How does an antibody grip a surface that is partly acidic and partly greasy? The site on this target, a DUF2283 domain-containing protein from Anaerobutyricum hallii, sets carboxylates beside aromatic and aliphatic side chains. Burying the first costs water contacts that must be repaid, while covering the second takes a close fit.

The target sequence is: MIQVKNYSYYYDKKYDDLLITFNARIPTYSDEVHNNIYLIYSEEDDSVIGTQIMYFKKRSLETLKKYLPRFLFDTVEELKLEVE

The starting antibody Fv is: VH: EVQLQESGPSLVKPSQTLSLTCSVTGDSITNRPNSWIRKFPGNKLEYMGYIVFENVIFYHPSLKSRISITRDTSKNQYYLQLNSVTTEDTATYYCARRPLSYWGQGTSVTVSS VL: DIVLTQSPATLSVTPGDSVSLSCRASQSVGNRLHWYQQKSHESPRLLIKYAKTLASGIPSRFSGSGSGTDFTLSINSVETEDFGMYFCQQNYNSSRTFGGGTKLEIK

Predicted complex (target, then binder):
């Protein structure tokens, strides 16, 4: 069985700003859950479809785990090692 | 079709805990904001808070010390607890989803001796 | 905290009149302002989302305008079923504040 990742990410190295979206072609809104950490919601059904994290590399994994749901945190943990 | 239904006591004594249940049918409560809102006798609405995940919860600052919103995804239900109620907590309580497209019918709660 | 001030508090009109209801925010909320109607003994009903977008099933005599801090709900040719309470609500920050409401009543 083949698992297919269905998320996109963008990391702005200049501002240390990470954006993750699981459904990139629909209207969205965001909500700040902690200072400069946002959850992204679908306008169509209010489901959580991503996150935006400002000052991404400066934040500890402990802080990110506290404010992100498991599926987003797992993705963020992986990306923290990969983006430079 | 999504439907929300509030249930719980209609009368609670001061200093007790108000506990309400929202039962949702027609869609899952998982991965979505599930809200509690109340309307006071003077037609003032208050957004009490919401839960999306067990670690993603908002409480209105005026209620933060005494409110708890929880859920049981296996029953497709979410819950309100409001501790230490006073007569000022007398209101109609609604469950609803953001952007508040679906509302329950509301349940009237009176806080009285 | 973001305060929404609705005016007038009460608006008395005759069916057929056209009316405008005001909502002013204490700071900019962009377009993240919604309008609700609540009739006696009913749950609130969403009328307008994101300042201007008519919600599904809402008659076209309702419309919304504004952005930032000043918002208007307009009803063209009020019908008898339109009497009741109207609330604005901001979804810009986590407090999700409601306005104090405008009562639309006959006469």
């Amino acid at each position: 069985m083949i698992q297919v990742k269905n998320y996109s990410y963008y990391y702005d190295k200049k501002y240390d700003d990470l954006l993750i979206t699981f459904n990139a072609r629909i209207p969205t809104y965001s909500d700040e859950v902690h200072n400069n950490i946002y959850l992204i919601y679908s306008e169509e059904d209010d489901s959580v479809i991503g996150t935006q994290i400002m000052y991404f590399k400066k934040r500890s994994l402990e802080t990110l785990k506290k404010y992100l749901p498991r599926f987003l945190f797992d993705t963020v943990e992986e990306l923290k090692l990969e983006v430079e | 079709e999504v439907q929300l239904q509030e249930s719980g006591p209609s009368l609670v004594k001061p200093s007790q805990t108000l506990s309400l249940t929202c039962s949702v049918t027609g869609d899952s409560i998982t991965n979505r904001p599930n809200s509690w809102i109340r309307k006071f006798p003077g037609n003032k609405l208050e957004y009490m808070g919401y839960i999306v995940f067990e670690n993603v919860i908002f409480y209105h600052p005026s209620l933060k010390s005494r409110i708890s919103i929880t859920r049981d995804t296996s029953k497709n239900q979410y819950y309100l607890q409001l501790n230490s109620v006073t007569t000022e907590d007398t209101a109609t309580y609604y469950c609803a989803r953001r952007p508040l497209s679906y509302w329950g019918q509301g349940t009237s709660v009176t806080v009285s001796s | 905290d973001i305060v929404l001030t609705q005016s007038p508090a009460t608006l008395s009109v005759t069916p057929g009149d056209s009316v405008s209801l005001s909502c002013r925010a204490s700071q900019s909320v962009g377009n993240r302002l919604h309008w609700y109607q609540q009739k006696s003994h009913e749950s609130p009903r969403l009328l307008i989302k994101y300042a201007k977008t008519l919600a599904s099933g809402i008659p076209s005599r309702f419309s919304g305008s504004g952005s930032g801090t000043d918002f208007t709900l307009s009803i063209n040719s009020v019908e008898t079923e339109d009497f009741g309470m109207y609330f604005c609500q901001q979804n810009y920050n986590s407090s999700r504040t409601f306005g104090g409401g405008t009562k639309l009543e006959i006469k």

Residues are numbered sequentially along each chain, not by an antibody scheme. Antibody residues are marked heavy-chain or light-chain, and all others belong to the target. Every structure and every shift in binding described here comes from computation, and none has been checked by experiment. The starting design, whose position on the target is uncertain, is the first working design.

What do heavy-chain N31L and P33G in CDR-H1 do together with light-chain R32Y in CDR-L1? With no settled starting position, the old residues have no known contacts. The variant ranks worse and is dropped. It cannot be placed reliably either, so the structure offers no explanation.

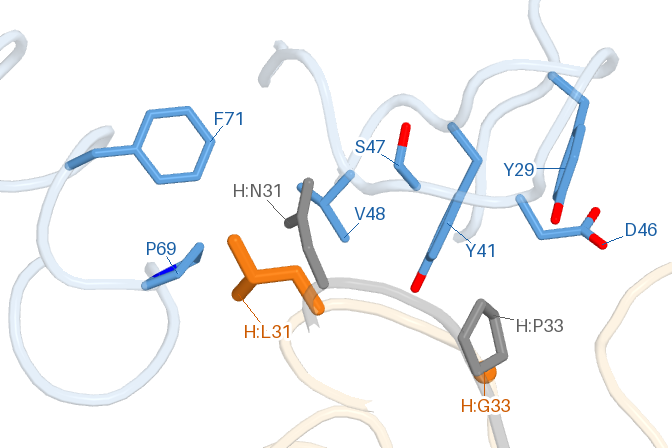
Heavy-chain N31L and P33G are shown with Y41, V48, P69 and neighbours, with old side chains gray, new ones orange and target residues blue. The close-ups each come from a single predicted structure, whose polar contacts are dashed; only those that persist from model to model count as bonds in the text.

How does the starting design respond to heavy-chain R32I in CDR-H1, heavy-chain Y50L in CDR-H2 and light-chain Y50R in CDR-L2? Again the original partners are unknown. This variant underperforms in silico and is set aside. Its placement stays uncertain, and no single swap can be blamed.

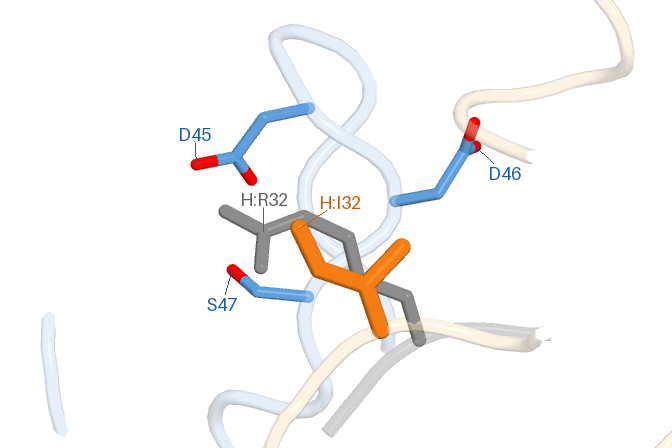
Heavy-chain R32I is shown with D45, D46 and S47.

What about heavy-chain F53L, alone in CDR-H2? The phenylalanine has no contacts that can be assigned. The swap is predicted to boost binding greatly, and the variant becomes the working design. The antibody now takes a definite position, with the leucine against L68 and P69. A smaller, branched side chain probably fits this nonpolar loop better than a rigid ring does.

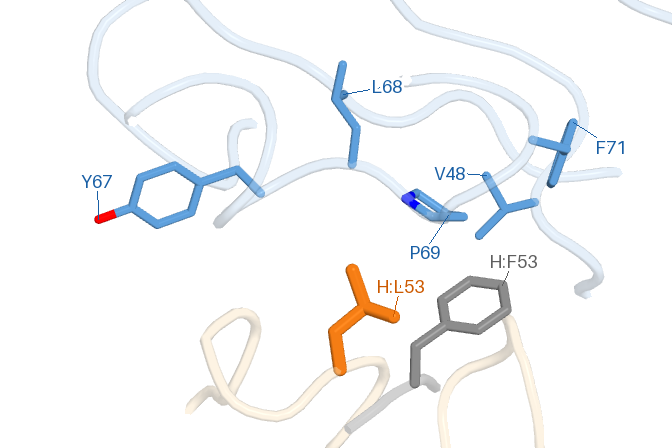
Heavy-chain F53L is shown with V48, Y67, L68, P69 and F71.

What happens with heavy-chain N55E in the same CDR? The asparagine rests against K66 and Y67 in a target helix. The change is expected to hurt badly and is not kept. The complex loses its defined arrangement. Although glutamate might pair with K66, its extra length and charge may be awkward beside Y67 and on a broadly acidic target.

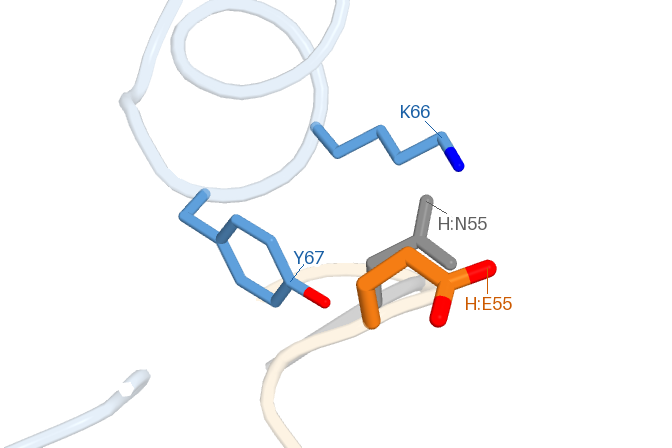
Heavy-chain N55E is shown with K66 and Y67.

How does heavy-chain Y50T fare? This CDR-H2 tyrosine only grazes D31. The variant ranks far worse, leaving the working design as it is. No dependable placement remains, which so faint a contact hardly explains. The large ring may support the surrounding antibody loops in a way threonine cannot.

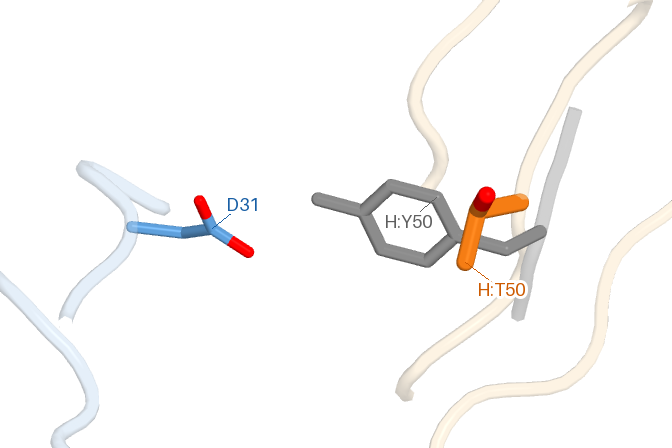
Heavy-chain Y50T is shown with D31.

What comes of combining heavy-chain Y50F, V52A and L100Y? Heavy-chain Y50 brushes D31, heavy-chain V52 lightly meets L39, Y41 and V48, and heavy-chain L100 in CDR-H3 has no lasting partner. The combination underperforms heavily in silico and is discarded. It has no clear position on the target. A missing hydroxyl, a gap left by alanine or crowding by the new ring could each contribute.

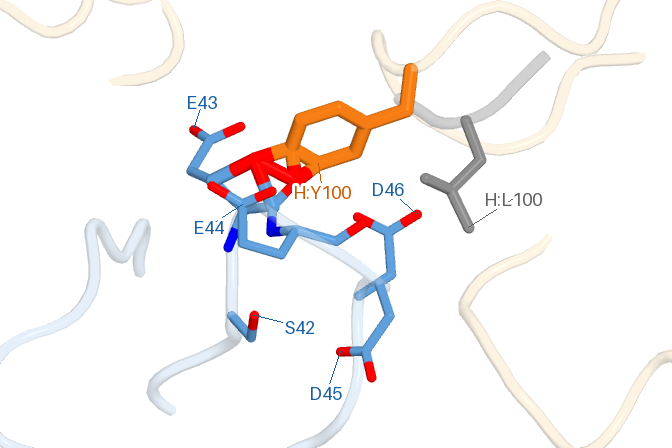
Heavy-chain L100Y is shown with the target stretch from S42 to D46.

What follows from heavy-chain R32K with light-chain R32Y? The heavy-chain arginine hydrogen-bonds to the D45 backbone and leans on S47, while the light-chain one lies against Y29. The pair is predicted to diminish binding and is not carried forward. The lysine touches D46 and S47 without that hydrogen bond, and the tyrosine finds no stable contact. Heavy-chain V52 settles against Y41, and heavy-chain R98 and P99 make new contacts with Y29, but these gains apparently do not cover the losses.

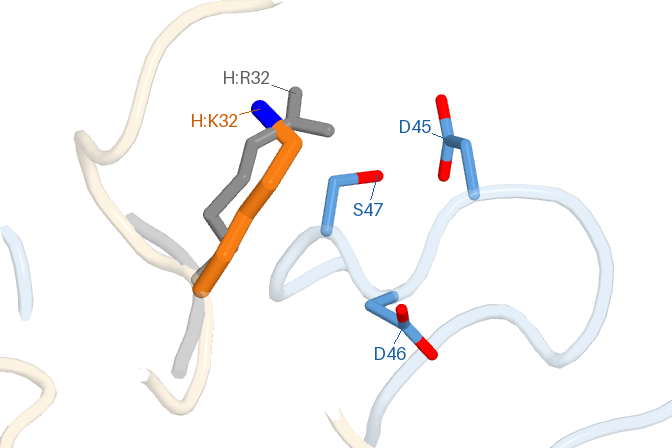
Heavy-chain R32K is shown with D45, D46 and S47.

What does heavy-chain N31V do alone? The asparagine makes a backbone-to-backbone hydrogen bond with V48 and nestles against V48 and P69. The variant ranks much worse and is dropped. Valine keeps the backbone bond but loses the packing, even as heavy-chain R32 gains a salt bridge to D45. Branching close to the backbone may prevent a snug fit, however well a nonpolar residue seems to match these neighbours.

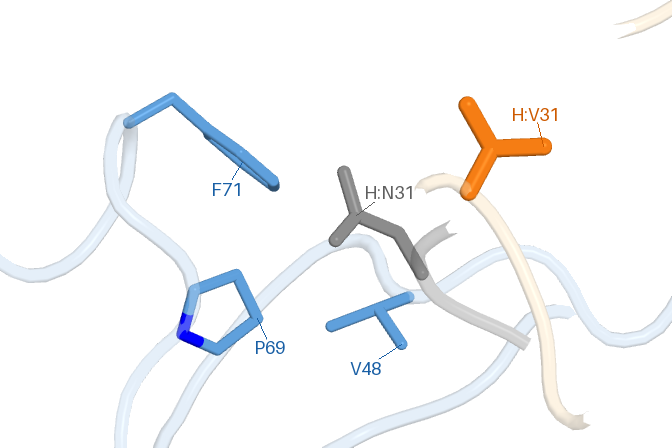
Heavy-chain N31V is shown with V48, P69 and F71.

How does light-chain R96F in CDR-L3 turn out? The arginine forms a salt bridge with D31. The swap is expected to hurt severely, so the arginine stays. The variant cannot be placed with confidence. Phenylalanine offers the carboxylate neither a countercharge nor a hydrogen bond, the likely cause.

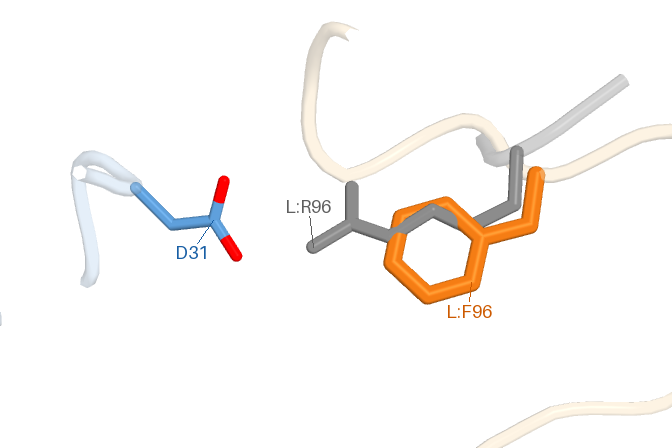
Light-chain R96F is shown with D31.

And heavy-chain V56D? This CDR-H2 valine sits against V33 and Y67. The swap is predicted to diminish binding sharply and is rejected. The antibody no longer holds a reliable position, probably because aspartate would have to shed water among side chains that cannot compensate its charge.

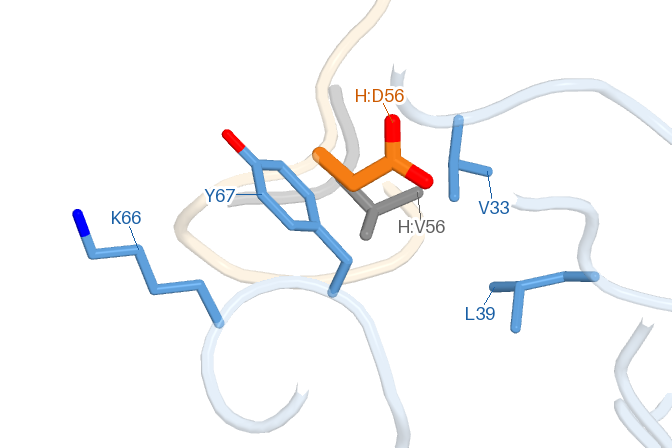
Heavy-chain V56D is shown with V33, L39, K66 and Y67, with the variant overlaid on the earlier design's pose.

What happens when heavy-chain V52I joins light-chain R32H and R96N? The valine skims L39, Y41 and V48, light-chain R32 touches Y29, and light-chain R96 pairs with D31. The variant underperforms by a wide margin in silico and is not kept. Its placement is unresolved. Losing the charge opposite D31 would agree with the light-chain R96F result, though the other swaps may share the blame.

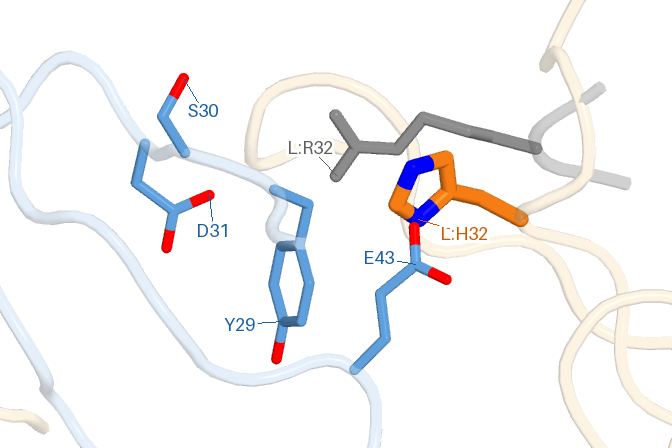
Light-chain R32H is shown with Y29, S30, D31 and E43.

How do heavy-chain R97Q and R98H in CDR-H3 fare alongside light-chain Y50M? Heavy-chain R97 has no persistent contact, heavy-chain R98 lies on Y29 and forms a salt bridge with D31, and light-chain Y50 meets E43. The variant ranks worse, and the working design stands. Glutamine also finds no partner, histidine just brushes Y29 and D46, and methionine lies against Y29. Light-chain K49 gains a hydrogen bond to the E43 backbone, but heavy-chain N31 loses P69 and heavy-chain N55 loses Y67. Less positive charge and looser packing may both count.

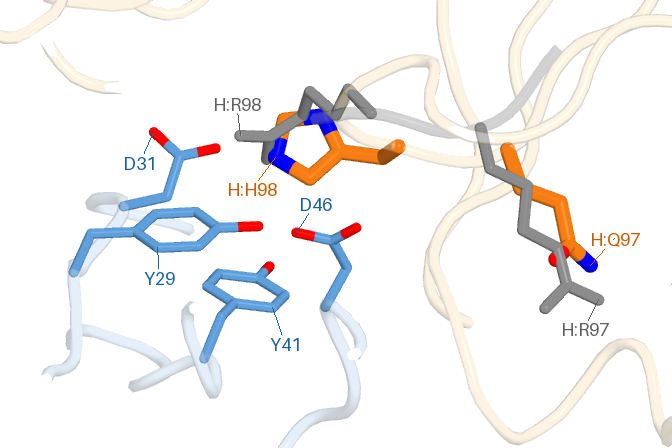
Heavy-chain R98H and R97Q are shown with Y29, D31, Y41 and D46.

What results from heavy-chain Y50R with light-chain Y50F and R96Y? The heavy-chain tyrosine grazes D31, the light-chain tyrosine rests on E43, and the arginine pairs with D31. Together the swaps are expected to hurt greatly, and they are discarded. No firm arrangement emerges. The new arginine apparently cannot stand in for the one removed near D31, and the effect of light-chain Y50F cannot be separated out.

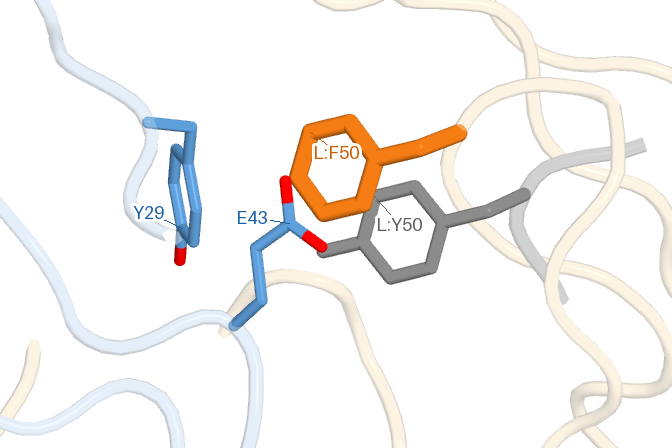
Light-chain Y50F is shown with Y29 and E43.

What do heavy-chain R32Y and P99T do as a pair? The arginine bonds to the D45 backbone and touches S47, while the CDR-H3 proline only just reaches D46. The variant strongly outperforms the working design in silico and replaces it. Tyrosine lies along D45, D46 and S47, and threonine makes a backbone hydrogen bond to D46, although heavy-chain R98 gives up Y29 and D31. Broader cover of the acidic loop may help, as may replacing proline, which lacks a backbone NH. Neither swap is tested alone.

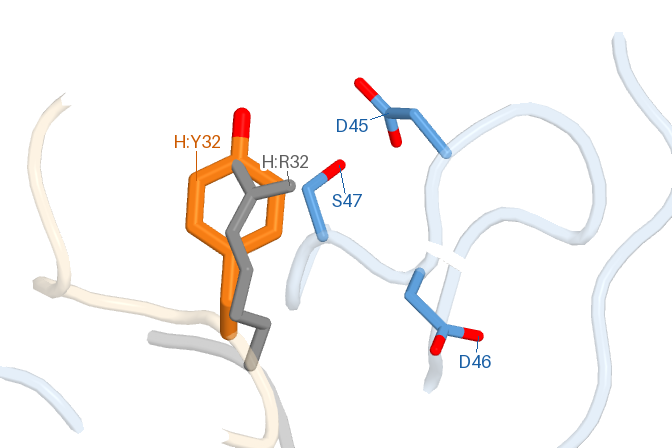
Heavy-chain R32Y is shown with D45, D46 and S47.

What about heavy-chain Y32M and T99I with light-chain Y50F? Heavy-chain Y32 spans D45 to S47, heavy-chain T99 has its backbone bond to D46, and light-chain Y50 touches E43. The variant is predicted to boost binding and becomes the working design. Methionine contacts only S47, while isoleucine keeps the backbone bond and presses against E43 and D46. Phenylalanine reaches both Y29 and E43, and heavy-chain R98 gains a hydrogen bond to the D45 backbone. Closer packing around the loop plausibly helps, but the credit cannot be divided.

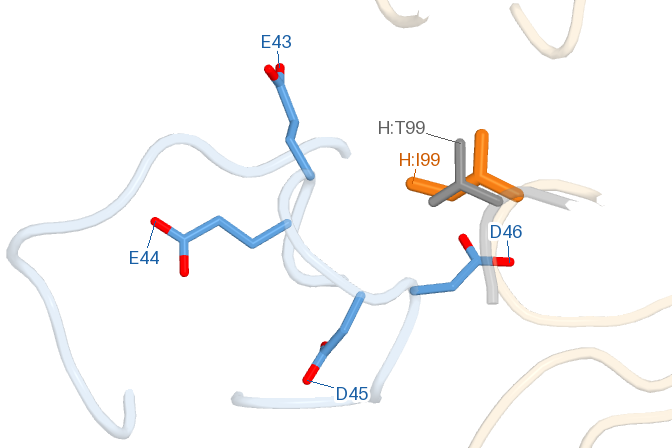
Heavy-chain T99I is shown with E43, E44, D45 and D46.

That last variant is the best overall. It carries heavy-chain R32M, F53L and P99I with light-chain Y50F, ranks far better than the start, and has a confidently predicted interface.

Its sequence is: VH: EVQLQESGPSLVKPSQTLSLTCSVTGDSITNMPNSWIRKFPGNKLEYMGYIVLENVIFYHPSLKSRISITRDTSKNQYYLQLNSVTTEDTATYYCARRILSYWGQGTSVTVSS VL: DIVLTQSPATLSVTPGDSVSLSCRASQSVGNRLHWYQQKSHESPRLLIKFAKTLASGIPSRFSGSGSGTDFTLSINSVETEDFGMYFCQQNYNSSRTFGGGTKLEIK

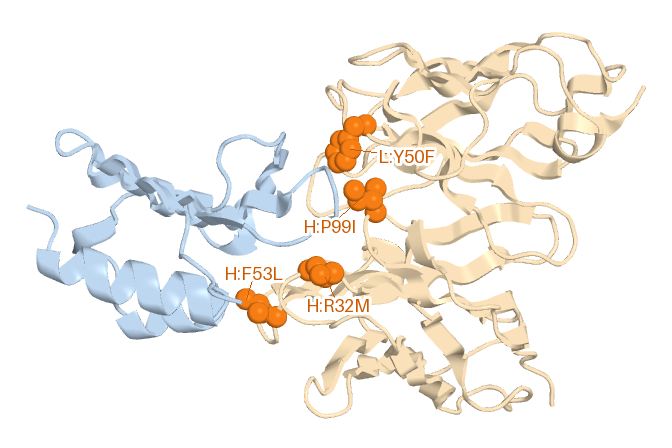
The final complex has the target in pale blue and the antibody in pale orange, with side chains that differ from the start as orange spheres.

So what does this target want from a binder? On the nonpolar side, the predictions favor compact, uncharged side chains: heavy-chain L53 against Y67, L68 and P69, heavy-chain V56 against V33, L39 and Y67, and heavy-chain N55 beside K66 and Y67. They also favor asparagine at heavy-chain 31, which bonds to the V48 backbone and touches P69 and F71.

At D31 they favor positive charge, above all light-chain R96, joined in the final model by light-chain R32. The acidic loop takes a mixture. Heavy-chain R98 pairs with D45 and light-chain K49 bonds to the E44 backbone, while heavy-chain M32, P33 and I99 and light-chain F50 supply nonpolar packing, and heavy-chain I99 adds a backbone bond to D46. Support for these loop contacts rests on combined swaps and the final model.

The predictions disfavor acids at heavy-chain 55 and 56, phenylalanine at heavy-chain 53, valine at heavy-chain 31 and loss of the arginine at light-chain 96. They also favor keeping heavy-chain Y50, since every variant that replaces it ranks worse, light as its contact is.